An antibody Fv against UPF0235 protein DCR71_04990

Let us begin with the surface our antibody covers on DCR71_04990, a UPF0235 protein from Dehalococcoidia. It takes in several strands, the side of a helix and nearby loops, including the N-terminal stretch, and it mixes charged side chains with hydrophobic ones and exposed backbone.

Here is the target: MPLDLQNTDESHAKIAVQITPSASKNEVIGMQNDVLRIKISAPPVKGKANKELIDYLSHLLGISKDRLDIIKGHTSKNKLISIEGLSKISVLEKILSDTTR

And here is the starting design: VH: QVQLQQSGPELVRPGVSVKISCKGSGHNFTLYWMHWVRQSHVKSLEWIGVIDPRDGDTNYNQRFKGKATMTVDKSSSTAYLELARLTSEDSAIYYCSRSGSDYRGAMDYWGQGTTLTVSS VL: DIMLTQSPLSLPVSLGDQASISCRSSQGLLYYNGKTYLEWYLQKPGQSPKLLIYKASNRFSGVPDRFSGSGSGTDFILKISRVEAEDLGVYYCFQGYDDTDTFGGGTKLEIK

All structures here are predicted, and every verdict on binding is computed from their interfaces, not measured. Antibody residues carry VH or VL and are numbered sequentially along each chain; residues without a chain label are the target's. Each mutant is made from, and compared with, the best design so far.

1. We start with VH D52Q/R104N and VL Y31Q, which together rank far lower than the starting design. Originally, VH D52 forms a salt bridge with K14, VH R104 forms one with D69, and VL Y31 hydrogen-bonds to D69, H74 and the I70 backbone. Neutral amides cannot keep those charge pairs, but the mutant has no reliable pose, and we cannot single out one change.

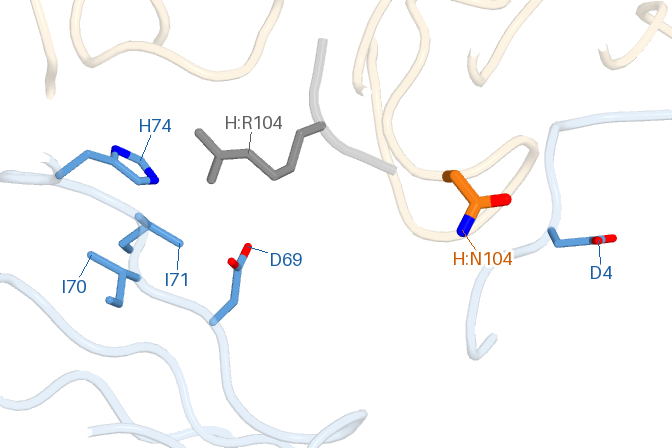
VH R104N, laid onto the earlier pose near D69, I70 and H74, with the old side chain gray, the new one orange and target residues blue. These views use one predicted model apiece and draw its polar contacts as dashes; the text counts only contacts that most of the models share.

2. VH A106I ranks about the same. The alanine only grazes L3, and isoleucine finds no lasting contact. The pose shifts and a few contacts go, including the hydrogen bond from VH N59 to the I71 backbone. The extra bulk seems to buy nothing.

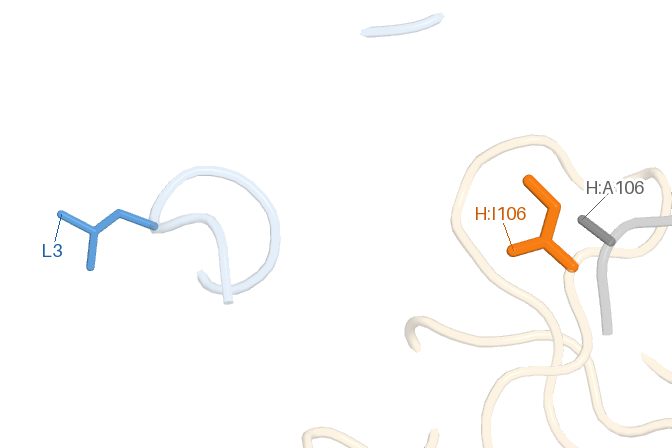
VH A106I beside target L3.

3. With VH W33V, predicted affinity is essentially unchanged. Tryptophan rests against K14 and I71, while the smaller valine holds neither. As the pose adjusts, VH Y103 gains a hydrogen bond to K14, which may offset the lost packing.

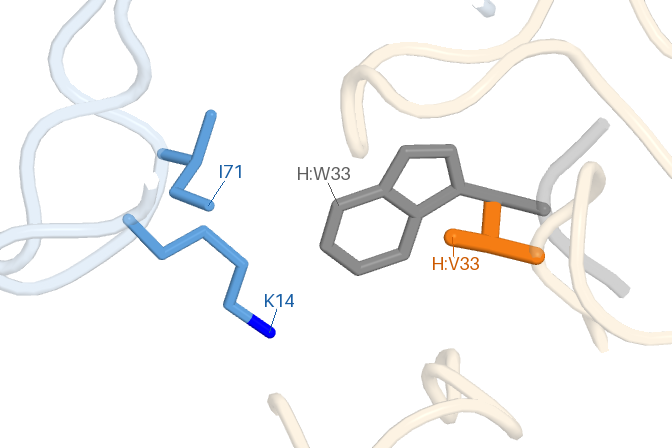
VH W33V with target K14 and I71.

4. VH A106G gives neither a predicted gain nor a loss. The faint touch on L3 disappears, and the shifted pose also gives up packing by VL Y54 on L3 and VH D102 on L5. Since larger and smaller residues both pass, this position apparently contributes little here.

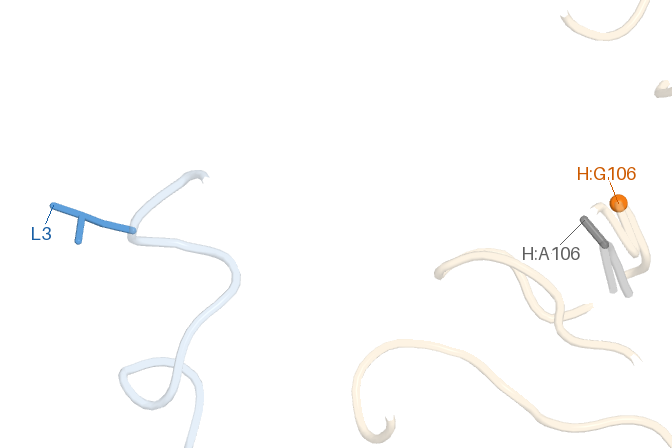
VH A106G beside target L3.

5. VH D55E/A106W with VL Y32I is a poorer predicted binder. In the starting design, VH D55 pairs with K14, and VL Y32 lies against N50, K51, I54 and I70. Glutamate keeps the charge but lengthens the reach, tryptophan adds bulk, and isoleucine gives up a flat ring. Any of these could matter, and the mutant's placement is too uncertain to tell.

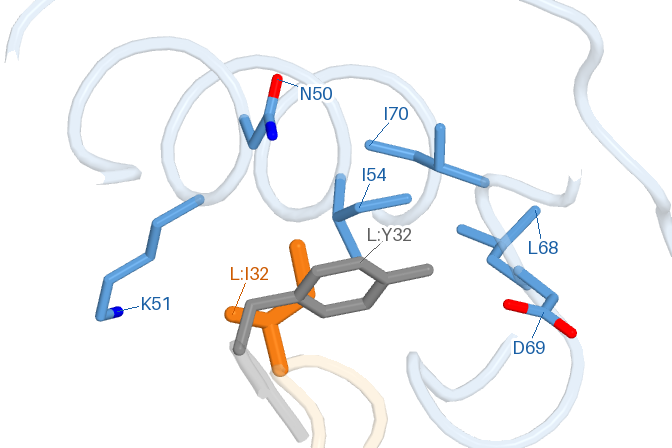
VL Y32I among target N50, K51, I54 and I70.

6. VL Y32D, on its own, brings a large predicted loss. Besides lying against the helix, the tyrosine hydrogen-bonds to D69 and the I70 backbone. We have no trustworthy pose for aspartate, but it probably covers too little surface and brings a negative charge near I54 and D69.

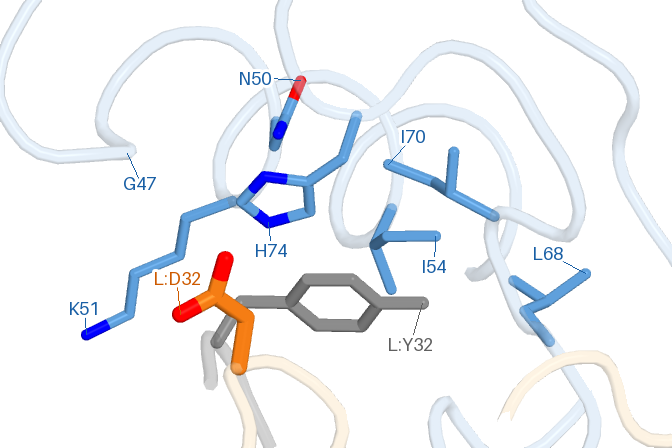
VL Y32D with target N50, K51, I54, I70 and H74.

7. VH D55Y ranks far lower. This aspartate is one of three, with VH D52 and VH D57, that form salt bridges to K14. No dependable pose emerges, so we can only infer that a bulky neutral ring is a poor substitute in that acidic cluster.

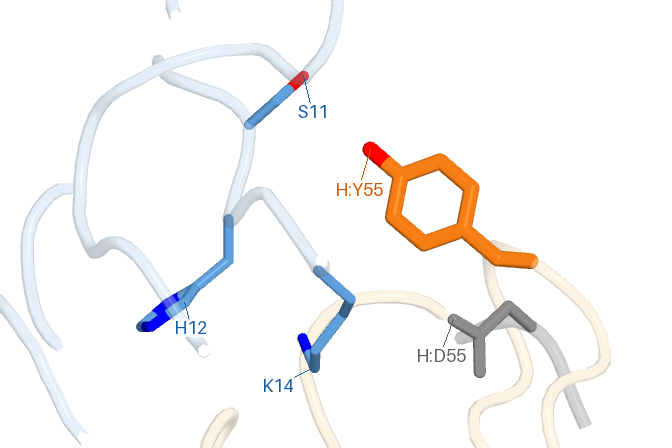
VH D55Y near target S11, H12 and K14.

8. For VL D99L, predicted affinity is much lower. The aspartate sits against K72 and hydrogen-bonds to the backbone of G73 and H74, as well as the H74 side chain. Leucine's side chain can make none of these bonds, a likely cause, although its own position is unresolved.

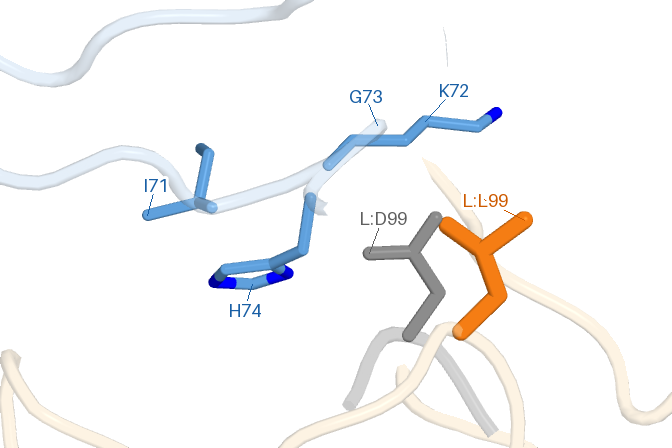
VL D99L, laid onto the earlier pose beside target K72, G73 and H74.

9. VL S61L, in CDR-L2, ranks lower. The serine has no consistent contact with the target, and the mutant cannot be placed with confidence, so the contacts do not explain this result. The starting design is still the best design so far.

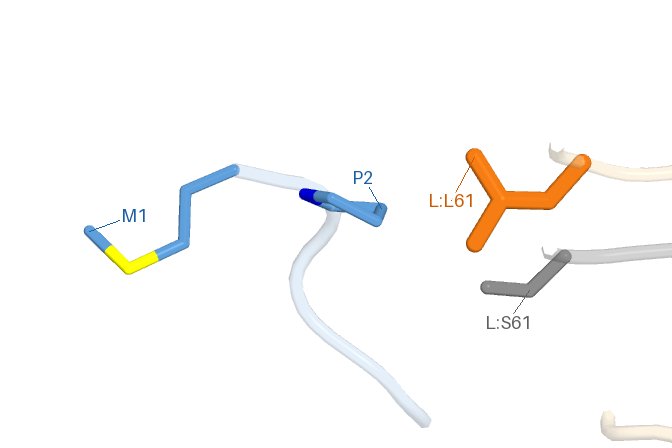
VL S61L near target M1 and P2.

10. VH D102R produces a large predicted gain, and we carry it forward. In CDR-H3, the aspartate merely leans on L5. Arginine reaches D66 and E84, hydrogen-bonding to the backbone of the first and forming a salt bridge with the second. The pose shifts, and VL Y32 gains contacts with G47, N50 and H74. A long, positive side chain seems to suit this acidic patch much better than a short, negative one.

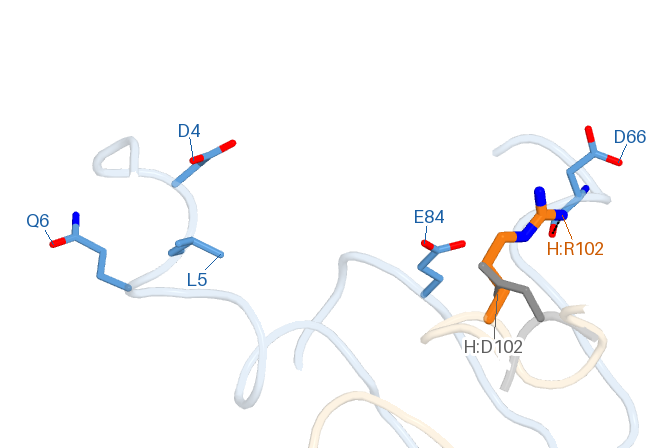
VH D102R with target L5, D66 and E84.

11. VH T30N with VL Y32H/D98H is a predicted loss. VH position 30 stays off the target, and VL position 98 touches H74 either way. VL H32 keeps N50, K51 and I54 but lets go of G47, I70 and H74, while VL D99 loses its bond to the H74 backbone. The smaller ring may be responsible, though this mutant does not isolate it.

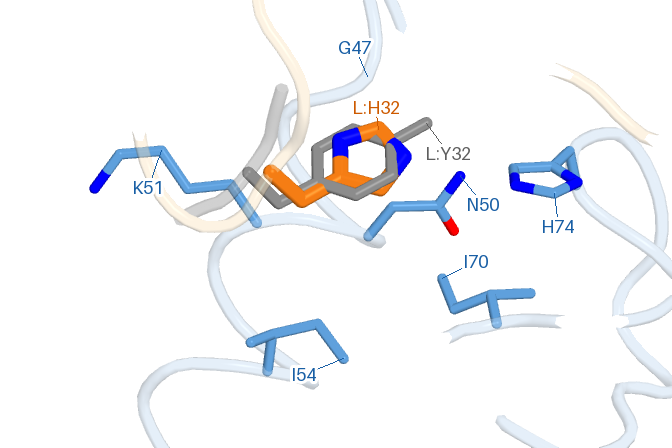
VL Y32H among target G47, N50, K51, I54, I70 and H74.

12. VH R102N makes a poorer predicted binder. The contacts with D66 and E84 vanish, and asparagine just brushes D69. This suggests that arginine does more than remove the original negative charge: its reach, its positive charge or both are useful in themselves.

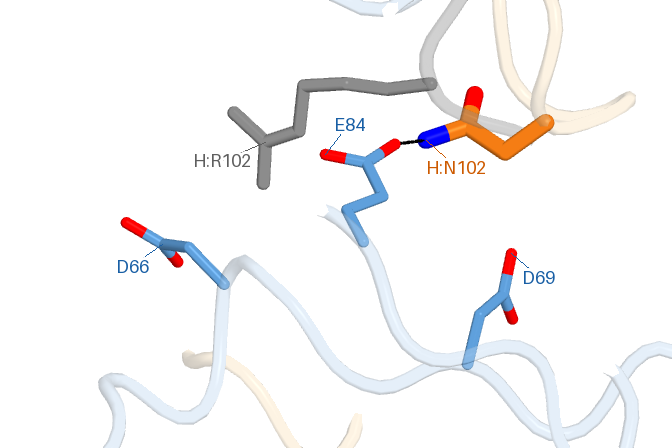
VH R102N with target D66, D69 and E84.

13. Predicted affinity is lower with VH N59E. Asparagine hydrogen-bonds to the I71 backbone and rests on K72; glutamate forms a salt bridge with K72 instead. The pose moves, gaining some contacts but losing packing by VH W33 on K14 and VH R104 on D69. Perhaps the new charge pair does not pay for the rearrangement around it.

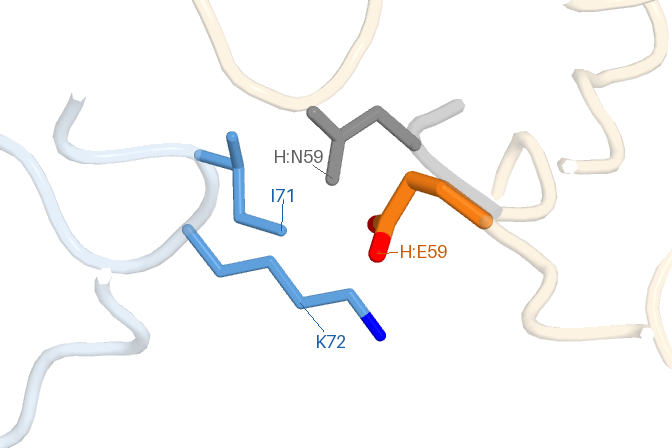
VH N59E beside target I71 and K72.

14. VL Y32W ranks about level with the best design so far, so tyrosine stays. Tryptophan contacts only K51 and I54, without tyrosine's hydrogen bonds to N50 and H74. Set against the aspartate mutant, this suggests that a large ring on the helix matters more than those particular bonds.

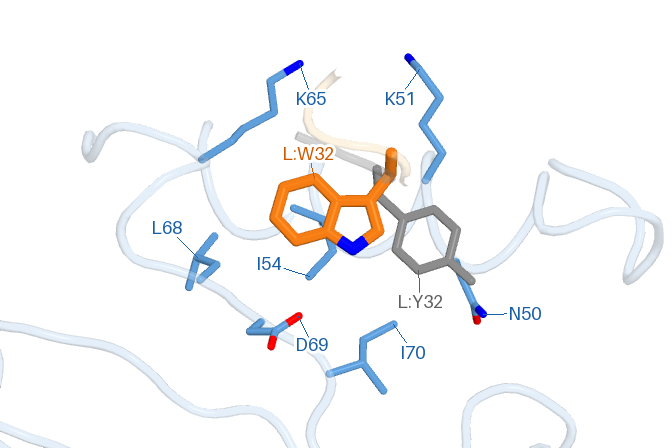
VL Y32W near target N50, K51, I54 and I70.

15. VH D52H/Y103D with VL Y32F ranks far lower. These changes remove an acid that pairs with K14, put a charge where a ring covers I71, and delete the hydroxyl of VL Y32. With tryptophan tolerated at that VL position, the VH changes look the likelier causes, but we have no firm pose and cannot separate them.

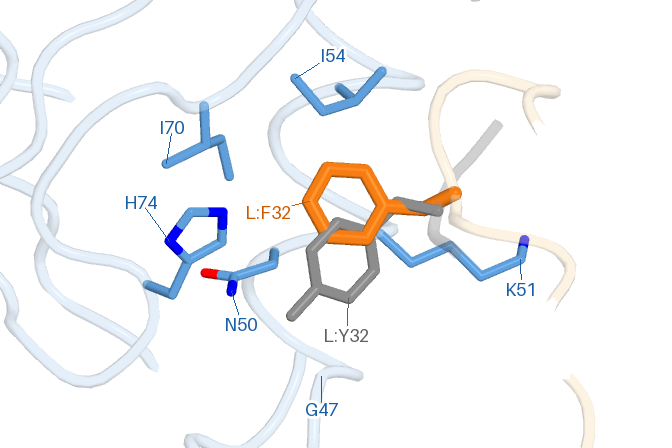
VL Y32F with target N50, K51, I54 and H74.

16. VH S101G leaves predicted affinity about where it is, and is not kept. Serine scarcely reaches H12, and glycine scarcely reaches L5. The salt bridge to E84 passes from VH R102 to VH R54, so that acid still has a partner. The serine itself appears to do little.

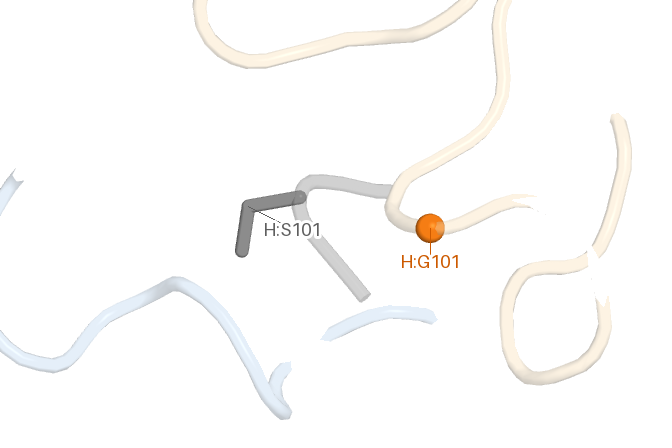
VH S101G, with the old binder laid onto the new pose and no target residue close enough to draw.

17. VH D57W ranks higher and joins VH D102R in the best design so far. The aspartate has salt bridges to K14 and K72; tryptophan lies across both lysines and also I71 and L80. In the shifted pose, VH R54 pairs with E84, while VH N59 loses its bond to the I71 backbone. Covering this hydrophobic surface plausibly outweighs the lost charge pairs, especially with two acids still available for K14.

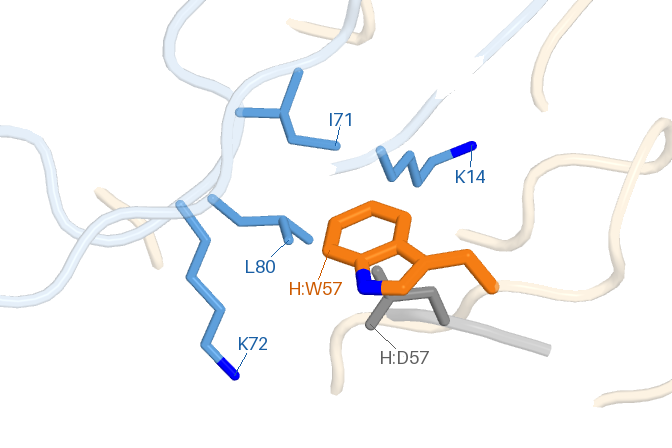
VH D57W with target K14, I71, K72 and L80.

18. VH S101W/M107L with VL Y37R is a better predicted binder, and all three changes are kept. None of the old residues holds a steady contact with the target. Now VH W101 lies against N7, E10, S11, H12 and E84, with a backbone hydrogen bond to N7, and VL R37 forms a salt bridge with D69. VH L107 stays off the target. The added surface and charge pair may both help, but the pose also shifts, and no single change can take the credit.

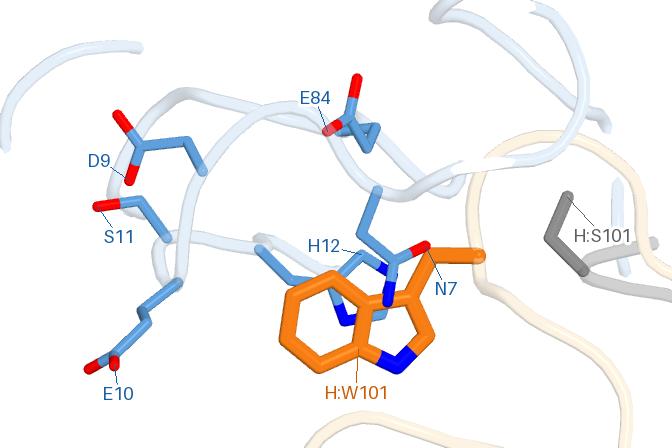
VH S101W among target N7, E10, S11, H12 and E84.

That brings us to the best design overall, VH D57W/S101W/D102R/M107L with VL Y37R. It ranks far higher than the start, and its interface is predicted with confidence.

Here is its sequence: VH: QVQLQQSGPELVRPGVSVKISCKGSGHNFTLYWMHWVRQSHVKSLEWIGVIDPRDGWTNYNQRFKGKATMTVDKSSSTAYLELARLTSEDSAIYYCSRSGWRYRGALDYWGQGTTLTVSS VL: DIMLTQSPLSLPVSLGDQASISCRSSQGLLYYNGKTRLEWYLQKPGQSPKLLIYKASNRFSGVPDRFSGSGSGTDFILKISRVEAEDLGVYYCFQGYDDTDTFGGGTKLEIK

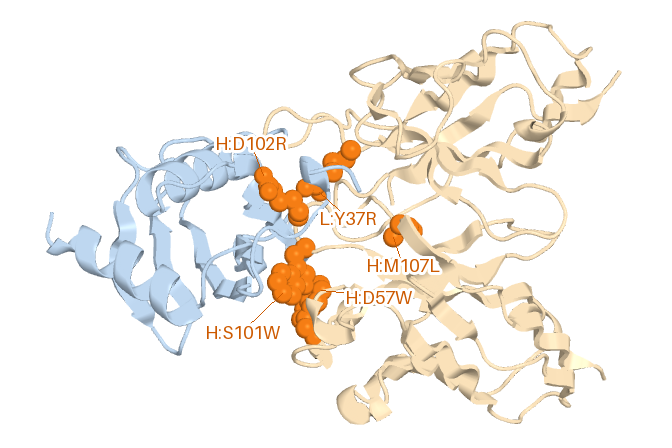
The whole final complex, with the target pale blue, the binder pale orange and side chains that differ from the start as orange spheres.

So what does this target want? The predictions favor short acids at VH 52 and VH 55 for K14, and an aspartate at VL 99 for the G73 and H74 backbone. They favor arginine at VH 102, near D66 and E84. D69 is met by VH R104, VL R37 and VL Y31, although these positions, like VH 52, are only tested in combination. Large aromatics supply the packing: tyrosine or tryptophan at VL 32 against the helix, tryptophan at VH 57 over I71 and L80, and possibly tryptophan at VH 101 against the N-terminal loop.

The predictions disfavor trading the acids at VH 55 or VL 99 for bulky neutral residues, placing an acid at VL 32 or VH 59, and putting a short polar residue at VH 102. The single changes tried at VH 33 and VH 106 make little difference. Above all, judge each salt bridge by its surroundings: beside this target's exposed hydrophobic residues, a broad ring can give the higher predicted affinity.